Engineer: The target is NADH-quinone oxidoreductase from Acidobacteriota, possibly a single domain of it.

Target sequence: MTAVDRFPVEPRFELNYHLLSIPHRARLRLKVRVGGSDPVVDSLNAVWPAANWHEREIFDLFGVRFEGHPDLRRILMPEDWEGHPLRKDYPVEGFR

Starting antibody Fv, numbered sequentially along each chain: VH: QVQLQQSGSELVRPGASVKLSCKASGYTFTDYYIHWVKQRPGQGLEWIGTIRPRYGFPYYDEKFKNKATLTVDTSSSTAFMQLSSLTSEDSAVYFCTRLSFDDYVGLSLDYWGQGTLVTVSA VL: QAVVTQESALTTSPGETVTLTCRSSTGAVTDRNYANWVQEKPDHFFTGLIGDTNNRIPGVPARFSGSLIGHKAALTITGAQTEDESVYFCALYHSPRFVFGGGTKLTVL

The two are predicted to dock like this:
């Protein structure tokens, strides 16, 4: 699971889900577009537990929220870090 | 077989720069963070910084932000650390290690490179 | 800055159970520190043992276990073997960095 910031294009965020069916020897890529003004989607944690950590990474670095995630908090940046460093409009020098 | 193969020993003069490499194999390089760690003789381990190859976004400990530069080449599955303005304090063994974070093992430094000895000598 | 403290040395015997501890200067060690244990064998040979407090890394012998005891992270070796004589580092996660302890030299006599 990965994310792209398409700023200034709307819908701003693109989430890429990479699914593998071993029994069927098949691969599926799902693309979900999310608006920039209130970037939120439903969490897949309840049906795809592997998504848990990837959703936390995307929340931390891009600021997309995942409703229903059991523990959606920063994991890769310092807890007191201001903003989301992989957003294209993030200041070059950061907020700190 | 997950493997992190580091470049060979370096003997360098003060003020020079050196670029260390860490070649990954046996897994999807872009799916895991690479962390760098310093060990001086008789001293413990110091965390230098991290990079996710997929995003190319490095983060450094404050002590190393003007010393180390982390980069990746995803086509060769290789992480790099450049050390600049070398002094005797930079003489150490430098390790790369892989950070796994998934539902099975959580946050784990699971595989380590063999280390690269850097000796800074006048 | 957090300081992570381990016993400098411990001695055990083959077949005994030994526990190494890992304390933080900033307070109690919790599951949010994702405690890691790493073994250093001679000639700078590092291997991961435990991640995320108590998750045994694949291929690590079952005698190694991780836990939280009191306000510390702990590595327990149940039935120590002579090959377990090594230096053991704990690392506590303070995102995005790991803070390493000074290492515990374990002697198995």
């Amino acid at each position: 699971m990965t994310a792209v910031d398409r700023f200034p294009v709307e819908p701003r965020f693109e989430l890429n889900y990479h699914l593998l069916s071993i029994p069927h020897r098949a691969r599926l890529r799902l693309k979900v577009r999310v608006g920039g003004s209130d970037p939120v989607v439903d969490s897949l944690n309840a049906v795809w537990p592997a998504a848990n950590w990837h959703e936390r990474e995307i929340f931390d670095l891009f600021g997309v929220r995942f409703e229903g995630h059991p523990d959606l908090r920063r994991i890769l940046m310092p807890e007191d870090w201001e903003g989301h460093p992989l957003r294209k409009d993030y200041p070059v020098e950061g907020f700190r | 077989q997950v493997q992190l193969q580091q470049s060979g020993s370096e003997l360098v003069r003060p003020g020079a720069s050196v670029k260390l490499s860490c070649k990954a194999s046996g897994y999807t390089f872009t799916d895991y963070y690479i962390h760098w760690v310093k060990q001086r003789p008789g001293q413990g381990l110091e965390w230098i910084g991290t990079i996710r190859p997929r995003y190319g976004f490095p983060y450094y400990d404050e002590k190393f932000k003007n010393k180390a530069t982390l980069t990746v080449d995803t086509s060769s599955s290789t992480a790099f650390m450049q050390l600049s303005s070398l002094t005797s304090e930079d003489s150490a063994v430098y390790f790369c290690t892989r950070l796994s974070f998934d539902d099975y093992v959580g946050l784990s430094l699971d595989y380590w490179g063999q280390g690269t000895l850097v000796t800074v000598s006048a | 800055q957090a300081v992570v403290t381990q016993e400098s040395a411990l001695t055990t015997s083959p077949g005994e159970t030994v526990t190494l501890t890992c304390r933080s200067s900033t307070g109690a060690v919790t599951d949010r520190n994702y405690a890691n244990w790493v073994q250093e064998k001679p000639d700078h040979f590092f291997t991961g043992l435990i991640g995320d407090t108590n998750n045994r890394i694949p291929g690590v012998p079952a005698r190694f276990s991780g836990s939280l005891i009191g306000h510390k992270a702990a590595l327990t070796i149940t039935g120590a073997q002579t090959e377990d004589e090594s230096v053991y580092f704990c690392a506590l996660y303070h995102s995005p960095r790991f803070v390493f302890g000074g290492g515990t030299k374990l002697t198995v006599l």

Analyst: Every structure and binding effect here, however plausible, is computed rather than measured.

Engineer: Does the heavy-chain mutant H:R54V hold onto the target as well as the starting design in the predictions?

Analyst: Yes, and even better, so it becomes the reference. In CDR-H2, valine rests against target Thr2 just as arginine does. Elsewhere, H:Phe57 gains target Leu61 and light-chain L:Pro96 gains target Leu76, while L:Tyr34 loses target Ile75. The smaller side chain may let the loop settle closer.

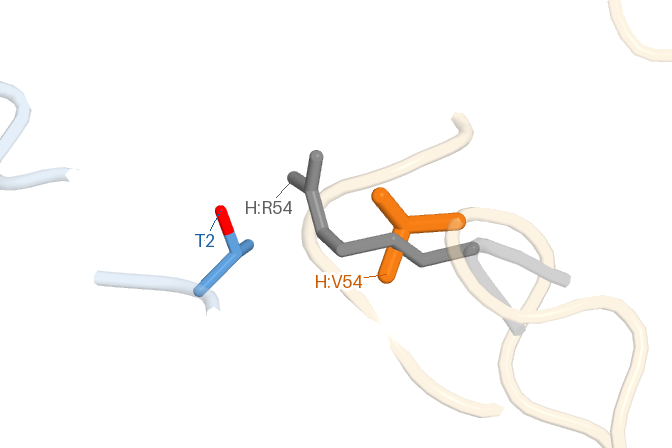
H:R54V beside target Thr2, with the old side chain gray, the new one orange and target residues blue. Only one of the repeated predictions is pictured each time, with dashes for its possible hydrogen bonds; the discussion ignores those that don't recur across predictions.

Engineer: Say we combine H:Y55A and H:D103F. Gain, loss, or no real change?

Analyst: A predicted loss. H:Tyr55 hydrogen-bonds to the backbone of target Ala3 and covers Leu61, Phe62 and Leu86, whereas alanine only grazes Leu86. In CDR-H3, H:Phe103 adds target Trp53 but gives up aspartate's bond to the Ala50 backbone. Stripping the tyrosine from its hydrophobic patch seems the likelier cost.

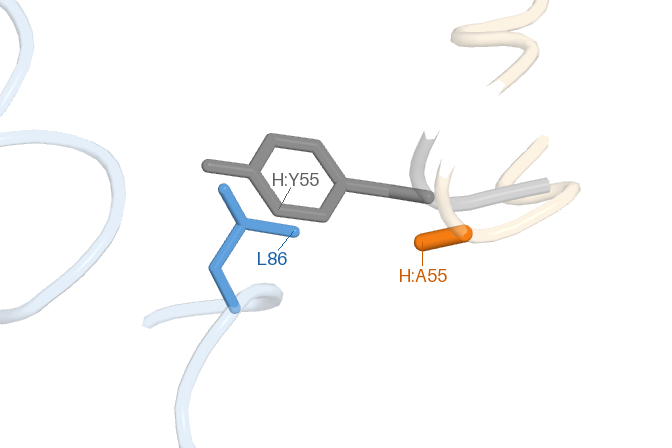
H:Y55A near target Leu86, with the old binder laid onto the new pose.

Engineer: Should I expect H:L99T with L:R32G to boost binding?

Analyst: No, expect a steep decline, with no reliable placement of the antibody at all. In the reference, H:Leu99 of CDR-H3 has no stable target contact, and L:Arg32 of CDR-L1 lies against target Arg73 despite their like charges. Either replacement might unsettle its loop, but the contacts cannot say which.

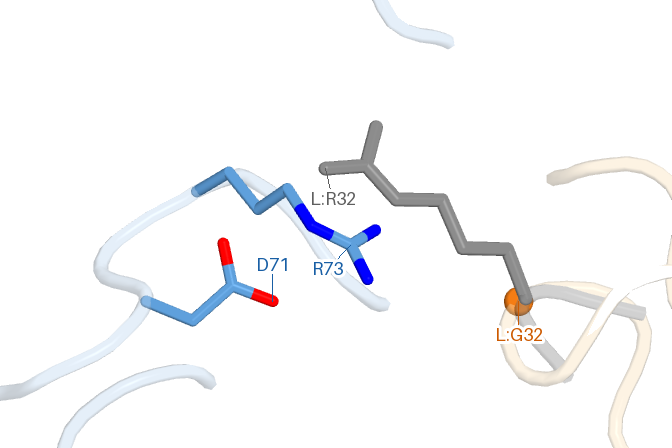
L:R32G near target Asp71 and Arg73, with the mutant laid onto the earlier design's pose.

Engineer: Do H:D102S, L:Y93L and L:F98W together improve predicted binding?

Analyst: Yes, and all three carry forward. H:Ser102 keeps the bond to target Trp53, which uses the binder's backbone. In CDR-L3, L:Leu93 gives up tyrosine's bond to the target Ile75 backbone, and position 98 stays clear of the target. L:Arg32 gains a salt bridge to target Glu79, and H:Tyr55 reaches target Thr2. The benefit may be indirect, and no single replacement can claim it.

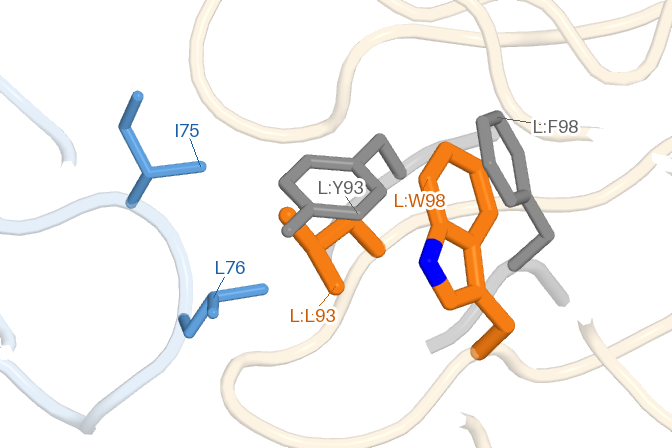
L:Y93L and L:F98W with target Ile75 and Leu76.

Engineer: Compared with the reference, does a mutant carrying H:P58T, H:S100A and L:P96M bind better?

Analyst: No, predicted binding declines. Neither heavy-chain position holds a target contact, before or after. In CDR-L3, L:Met96 trades proline's contact with target Pro78 for packing and a backbone hydrogen bond at Leu76, while L:Tyr34 loses its bond to target Arg73. Proline's rigidity may be worth more than the new contacts.

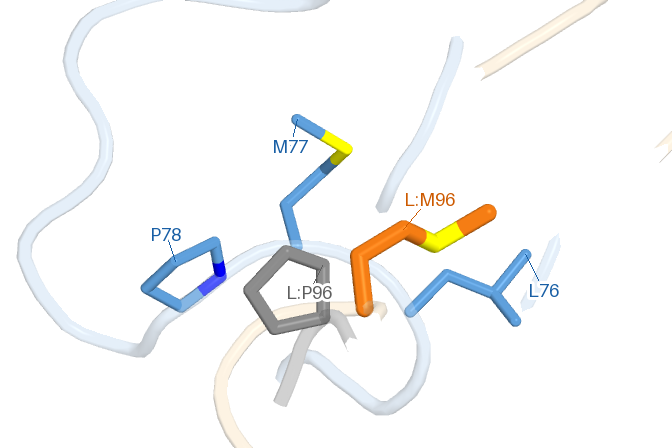
L:P96M beside target Leu76, Met77 and Pro78.

Engineer: With H:S102D, H:V105T and L:P96M, does the antibody hold on as well as before?

Analyst: No, it is predicted to hold on far less well. H:Asp102 retains the backbone bond to target Trp53, and position 105 of CDR-H3 remains out of contact. L:Met96 spreads over target Ile75, Leu76 and Met77, but Pro78 and the L:Tyr34 bond to Arg73 are again lost. The contacts don't explain the size of the drop.

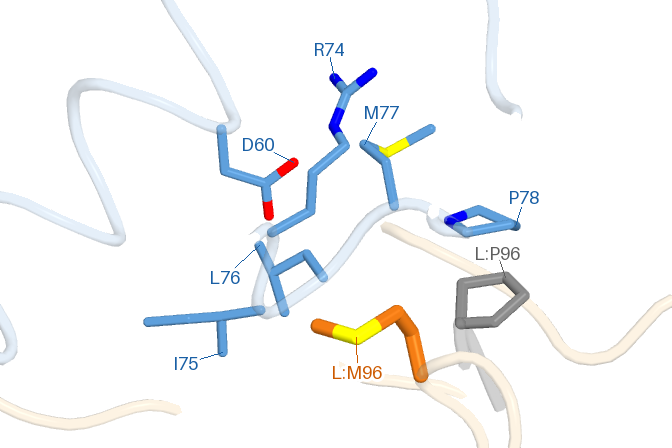
L:P96M among target Asp60 and the stretch from Arg74 to Pro78.

Engineer: Suppose we make H:S102D, L:L93F and L:P96M. Which way does binding go?

Analyst: Toward a predicted loss. L:Phe93 sits more firmly on target Ile75 than leucine does, and L:Met96 exchanges Pro78 for Leu76 and Met77. But H:Asp102 loses target Trp53, and both the Glu79 salt bridge and the Arg73 bond disappear. The recurring methionine is a suspect, though it never appears alone.

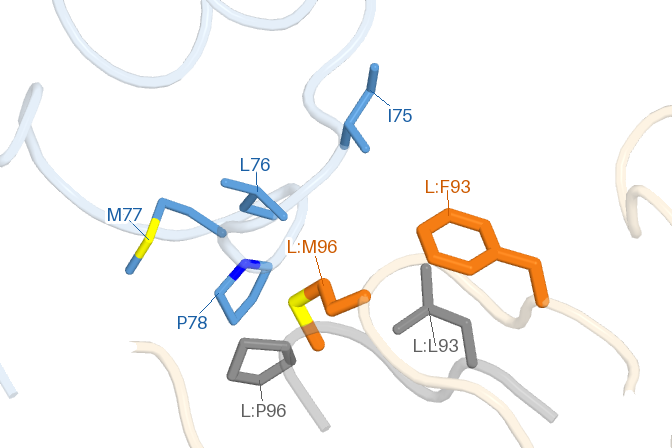
L:P96M and L:L93F along target Ile75, Leu76, Met77 and Pro78.

Engineer: Should I expect a boost from H:P58T, H:L107M and L:L93F?

Analyst: Yes, a boost is predicted, and this is the new reference. H:Met107 in CDR-H3 covers target Trp53 and Ile75 as leucine does, and H:Thr58 stays off the target. L:Phe93 now lies against target Leu76, and L:Ser95 bonds to the backbone of Leu76 and Met77. A better fit of CDR-L3 along that target loop plausibly outweighs contacts lost at target Thr2, His54 and Arg56.

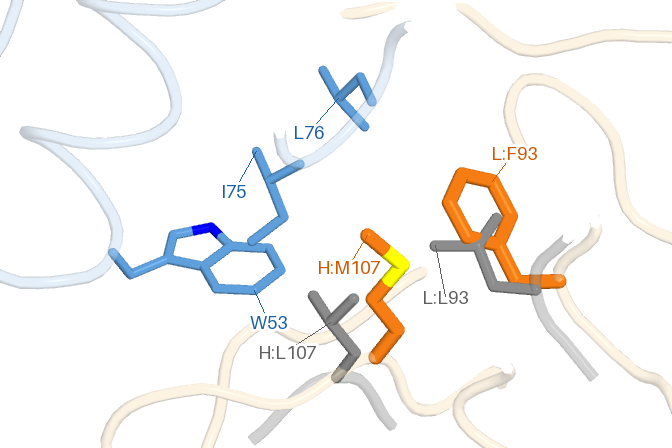
H:L107M and L:L93F with target Trp53, Ile75 and Leu76.

Engineer: Is H:R52Y plus H:G106R an improvement?

Analyst: No, a large predicted regression. H:Arg52 in CDR-H2 forms a salt bridge with Glu57 on a target helix. Tyrosine still hydrogen-bonds to that glutamate but cannot balance its charge, which probably matters. H:Arg106 presses on target Trp53, which glycine only brushes, and its bulk may also strain CDR-H3.

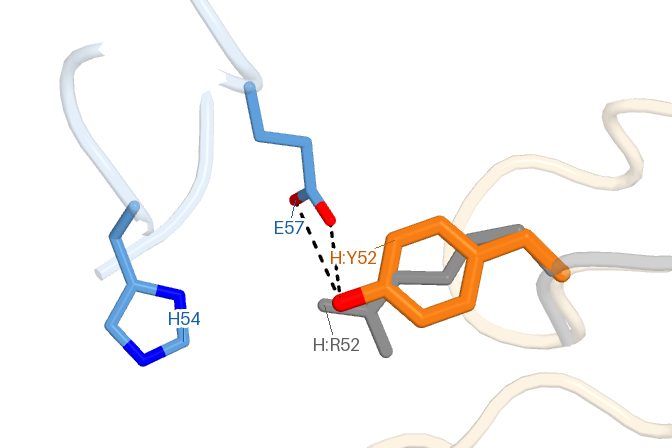
H:R52Y near target His54 and Glu57.

Engineer: Against the reference, has binding improved with L:Y34W?

Analyst: No, predicted binding is on a par, so tyrosine stays. This CDR-L1 tyrosine only skims target Arg56 and Ile75. Tryptophan leans on target Trp53 instead, and H:Ser102 recovers its backbone bond there. The site seems to accept either aromatic ring.

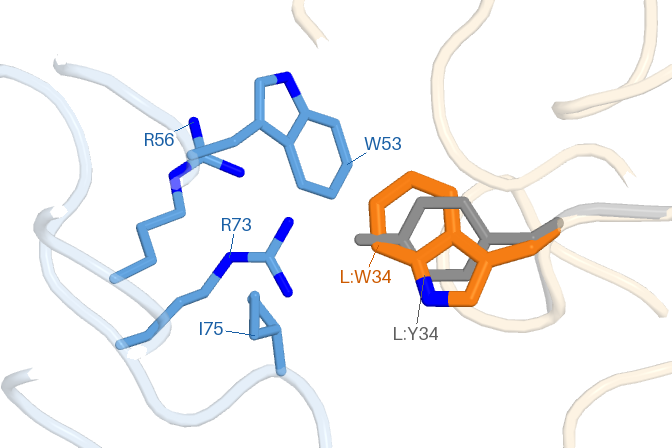
L:Y34W among target Trp53, Arg56, Arg73 and Ile75.

Engineer: Does the H:R52P mutant keep its grip?

Analyst: No, its predicted grip is much weaker. Proline hardly reaches target Glu57 or Leu76, and the salt bridge is gone. Across the interface, L:Phe93 and L:Ser95 both let go of Leu76. This lone replacement supports a need for arginine's charge and reach, although proline may also distort CDR-H2.

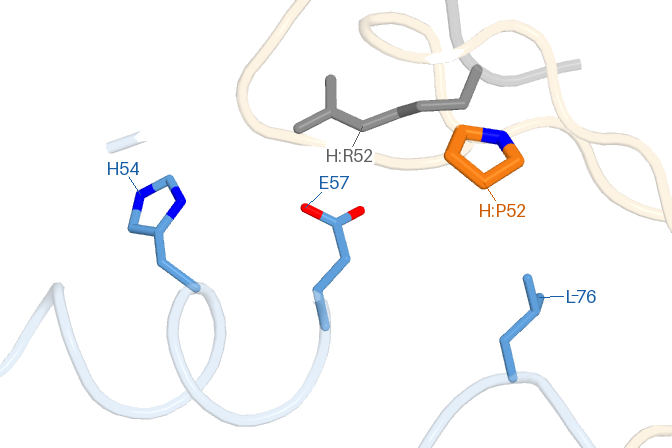
H:R52P near target His54, Glu57 and Leu76.

Engineer: Say we put in H:D31F, H:L99T and L:F93W. Gain, loss, or neither?

Analyst: A predicted loss. L:Trp93 keeps target Leu76 and adds a hydrogen bond to the Ile75 backbone. Position 31 in CDR-H1 and position 99 have no lasting target contact in either form, so the contacts don't account for the result. H:Thr99 has now accompanied a decline twice, so leucine may support the loop from within.

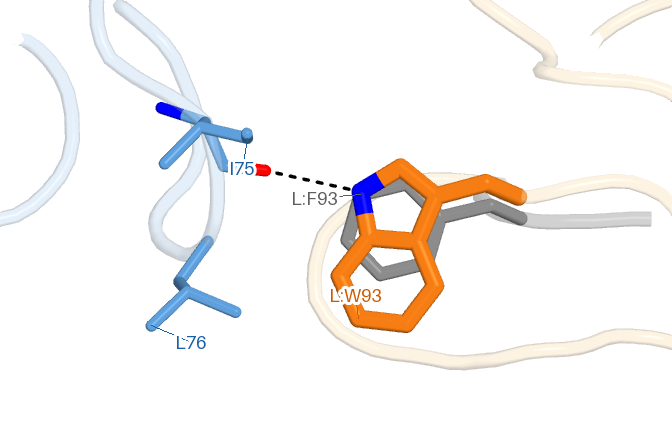
L:F93W beside target Ile75 and Leu76.

Engineer: Should H:V54R, H:M107K and L:Y34G strengthen binding?

Analyst: No, expect a decline. H:Arg54 meets target Thr2 more fully than valine, but H:Tyr55 loses that contact. H:Lys107 leaves target Trp53 and scarcely meets Ile75, and L:Gly34 gives up tyrosine's light contacts. A charge probably suits that hydrophobic surface poorly, though undoing the earlier valine gain could contribute too.

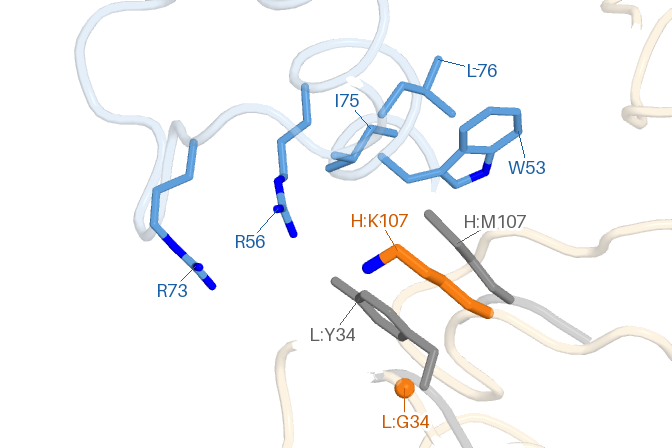
H:M107K and L:Y34G with target Trp53, Arg56, Arg73, Ile75 and Leu76.

Engineer: Does the mutant with H:F57Y, H:G106A and L:S95I represent an improvement?

Analyst: No, a predicted regression. H:Tyr57 in CDR-H2 keeps target Leu61 and Leu86 but swaps Pro85 for Met77, and H:Ala106 settles against target Trp53. L:Ile95 touches the target from Ile75 to Pro78, yet has no hydroxyl for serine's bonds to the target backbone. L:Phe93 also loses Leu76. Extra hydrophobic contact may be a poor substitute for those bonds.

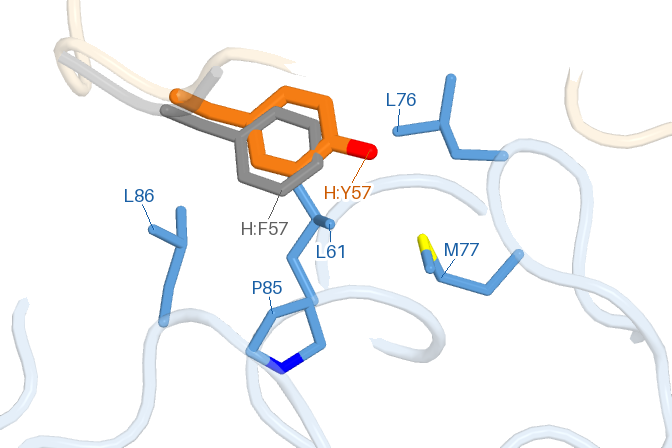
H:F57Y among target Leu61, Leu76, Met77, Pro85 and Leu86.

Engineer: Relative to the reference, does H:M107L bind better?

Analyst: No, predicted binding is about level, and methionine stays. Both side chains cover target Trp53 and Ile75, and with leucine H:Phe101 regains target His54. Either hydrophobic residue seems to serve, which suggests the earlier gain owes more to L:L93F or H:P58T than to methionine.

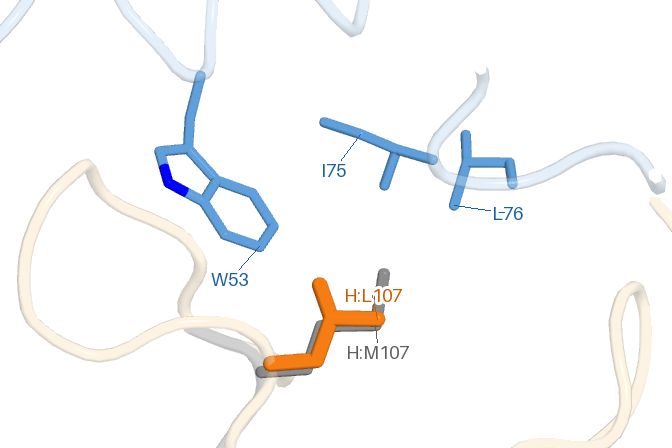
H:M107L beside target Trp53, Ile75 and Leu76.

Engineer: Does the antibody hold on as well with H:Y33Q, H:G106Y and L:P96M?

Analyst: No, it is predicted to hold on far less well. H:Tyr33 in CDR-H1 hydrogen-bonds to target Glu57 and lies against it and Leu76, whereas glutamine makes only glancing contacts. H:Tyr106 adds bulk against target Trp53, and L:Met96 again leaves Pro78. L:Phe93 and L:Ser95 lose Leu76. Weakening the hold on Glu57 is one plausible cause among several.

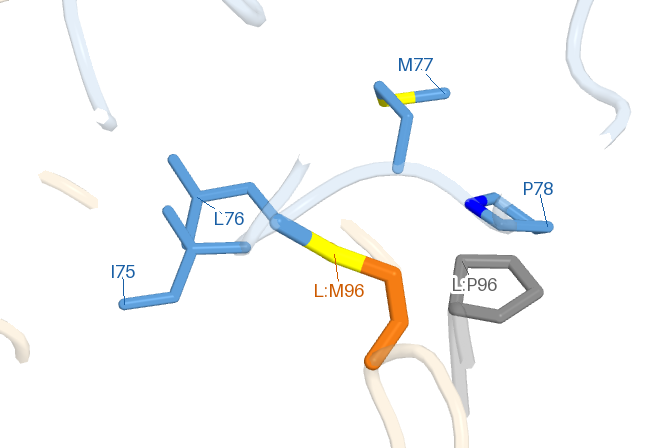
L:P96M with target Ile75, Leu76, Met77 and Pro78.

Engineer: Suppose we pair H:Y55I with L:P96L. Gain, loss, or no real change?

Analyst: A predicted loss. H:Ile55 keeps target Phe62 but loses Thr2, Leu86 and the Ala3 backbone bond, so hydrophobicity alone seems unable to replace tyrosine. L:Leu96 leaves target Pro78 for packing and a backbone bond at Leu76, while L:Ser95 loses its bonds to the target backbone. Either replacement could be responsible.

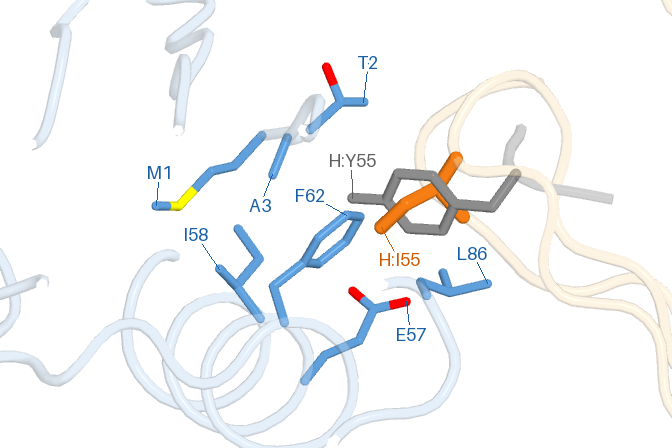
H:Y55I among target Met1, Thr2, Ala3, Glu57, Ile58, Phe62 and Leu86.

Engineer: Should I expect H:S102D with H:D103Y to boost binding?

Analyst: Yes, a boost is predicted, and both are kept. Neither CDR-H3 position holds a stable contact in the reference. H:Asp102 just brushes target Trp53, while H:Tyr103 lies across Pro49, Asn52 and Trp53 on the target's helical surface. That new ring contact is the likelier source of the gain, though the pair is never separated.

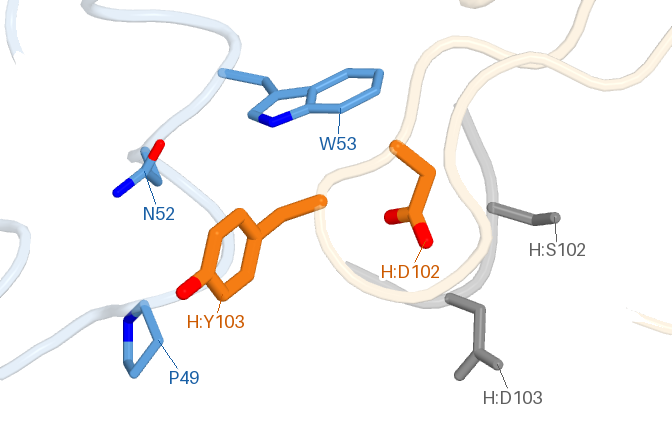
H:D103Y and H:S102D near target Pro49, Asn52 and Trp53, with the old binder laid onto the new pose.

Engineer: Which design comes out best overall?

Analyst: That last mutant, which is predicted to bind far better than the start and has a confidently modelled interface. Its net replacements are H:R54V, H:P58T, H:D103Y, H:L107M, L:Y93F and L:F98W.

Final sequence: VH: QVQLQQSGSELVRPGASVKLSCKASGYTFTDYYIHWVKQRPGQGLEWIGTIRPVYGFTYYDEKFKNKATLTVDTSSSTAFMQLSSLTSEDSAVYFCTRLSFDYYVGMSLDYWGQGTLVTVSA VL: QAVVTQESALTTSPGETVTLTCRSSTGAVTDRNYANWVQEKPDHFFTGLIGDTNNRIPGVPARFSGSLIGHKAALTITGAQTEDESVYFCALFHSPRWVFGGGTKLTVL

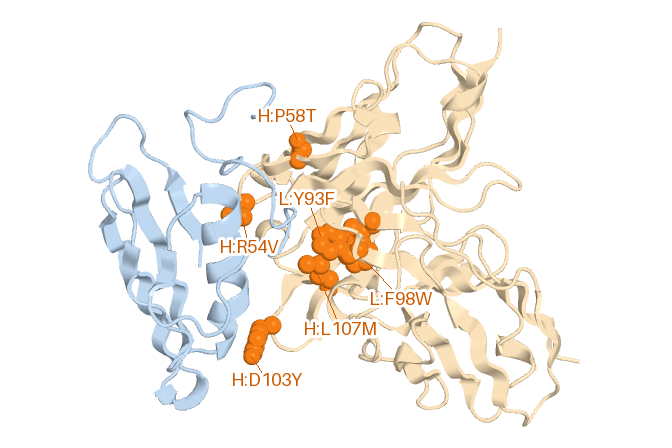
The final complex, with the target pale blue, the binder pale orange and side chains that differ from the start as orange spheres.

Engineer: What does this target want from a binder?

Analyst: The predictions favor a charged and a polar partner for target Glu57: H:Arg52 for the salt bridge and H:Tyr33 for a hydrogen bond. Aromatic rings at H:Tyr55 and H:Phe57 cover the hydrophobic patch around target Leu61, Phe62 and Leu86, with the tyrosine also bonding to the Ala3 backbone. Nearby, valine does better than arginine at H:54.

Around target Trp53 they favor aromatic and hydrophobic side chains: H:Phe101, H:Tyr103, methionine or leucine at H:107, and tyrosine or tryptophan at L:34. Along target Leu76 to Pro78, they favor L:Phe93 for packing, the small hydroxyl of L:Ser95 for bonds to the backbone, and the rigid L:Pro96.

The clearest thing to avoid is losing H:Arg52. Replacing H:Tyr33, H:Tyr55, H:Leu99, H:Gly106, L:Arg32, L:Ser95 or L:Pro96, or putting lysine at H:107, also goes with weaker predicted binding, though always alongside other replacements. Added contacts often bring no predicted gain when they come at the expense of an existing salt bridge or hydrogen bond.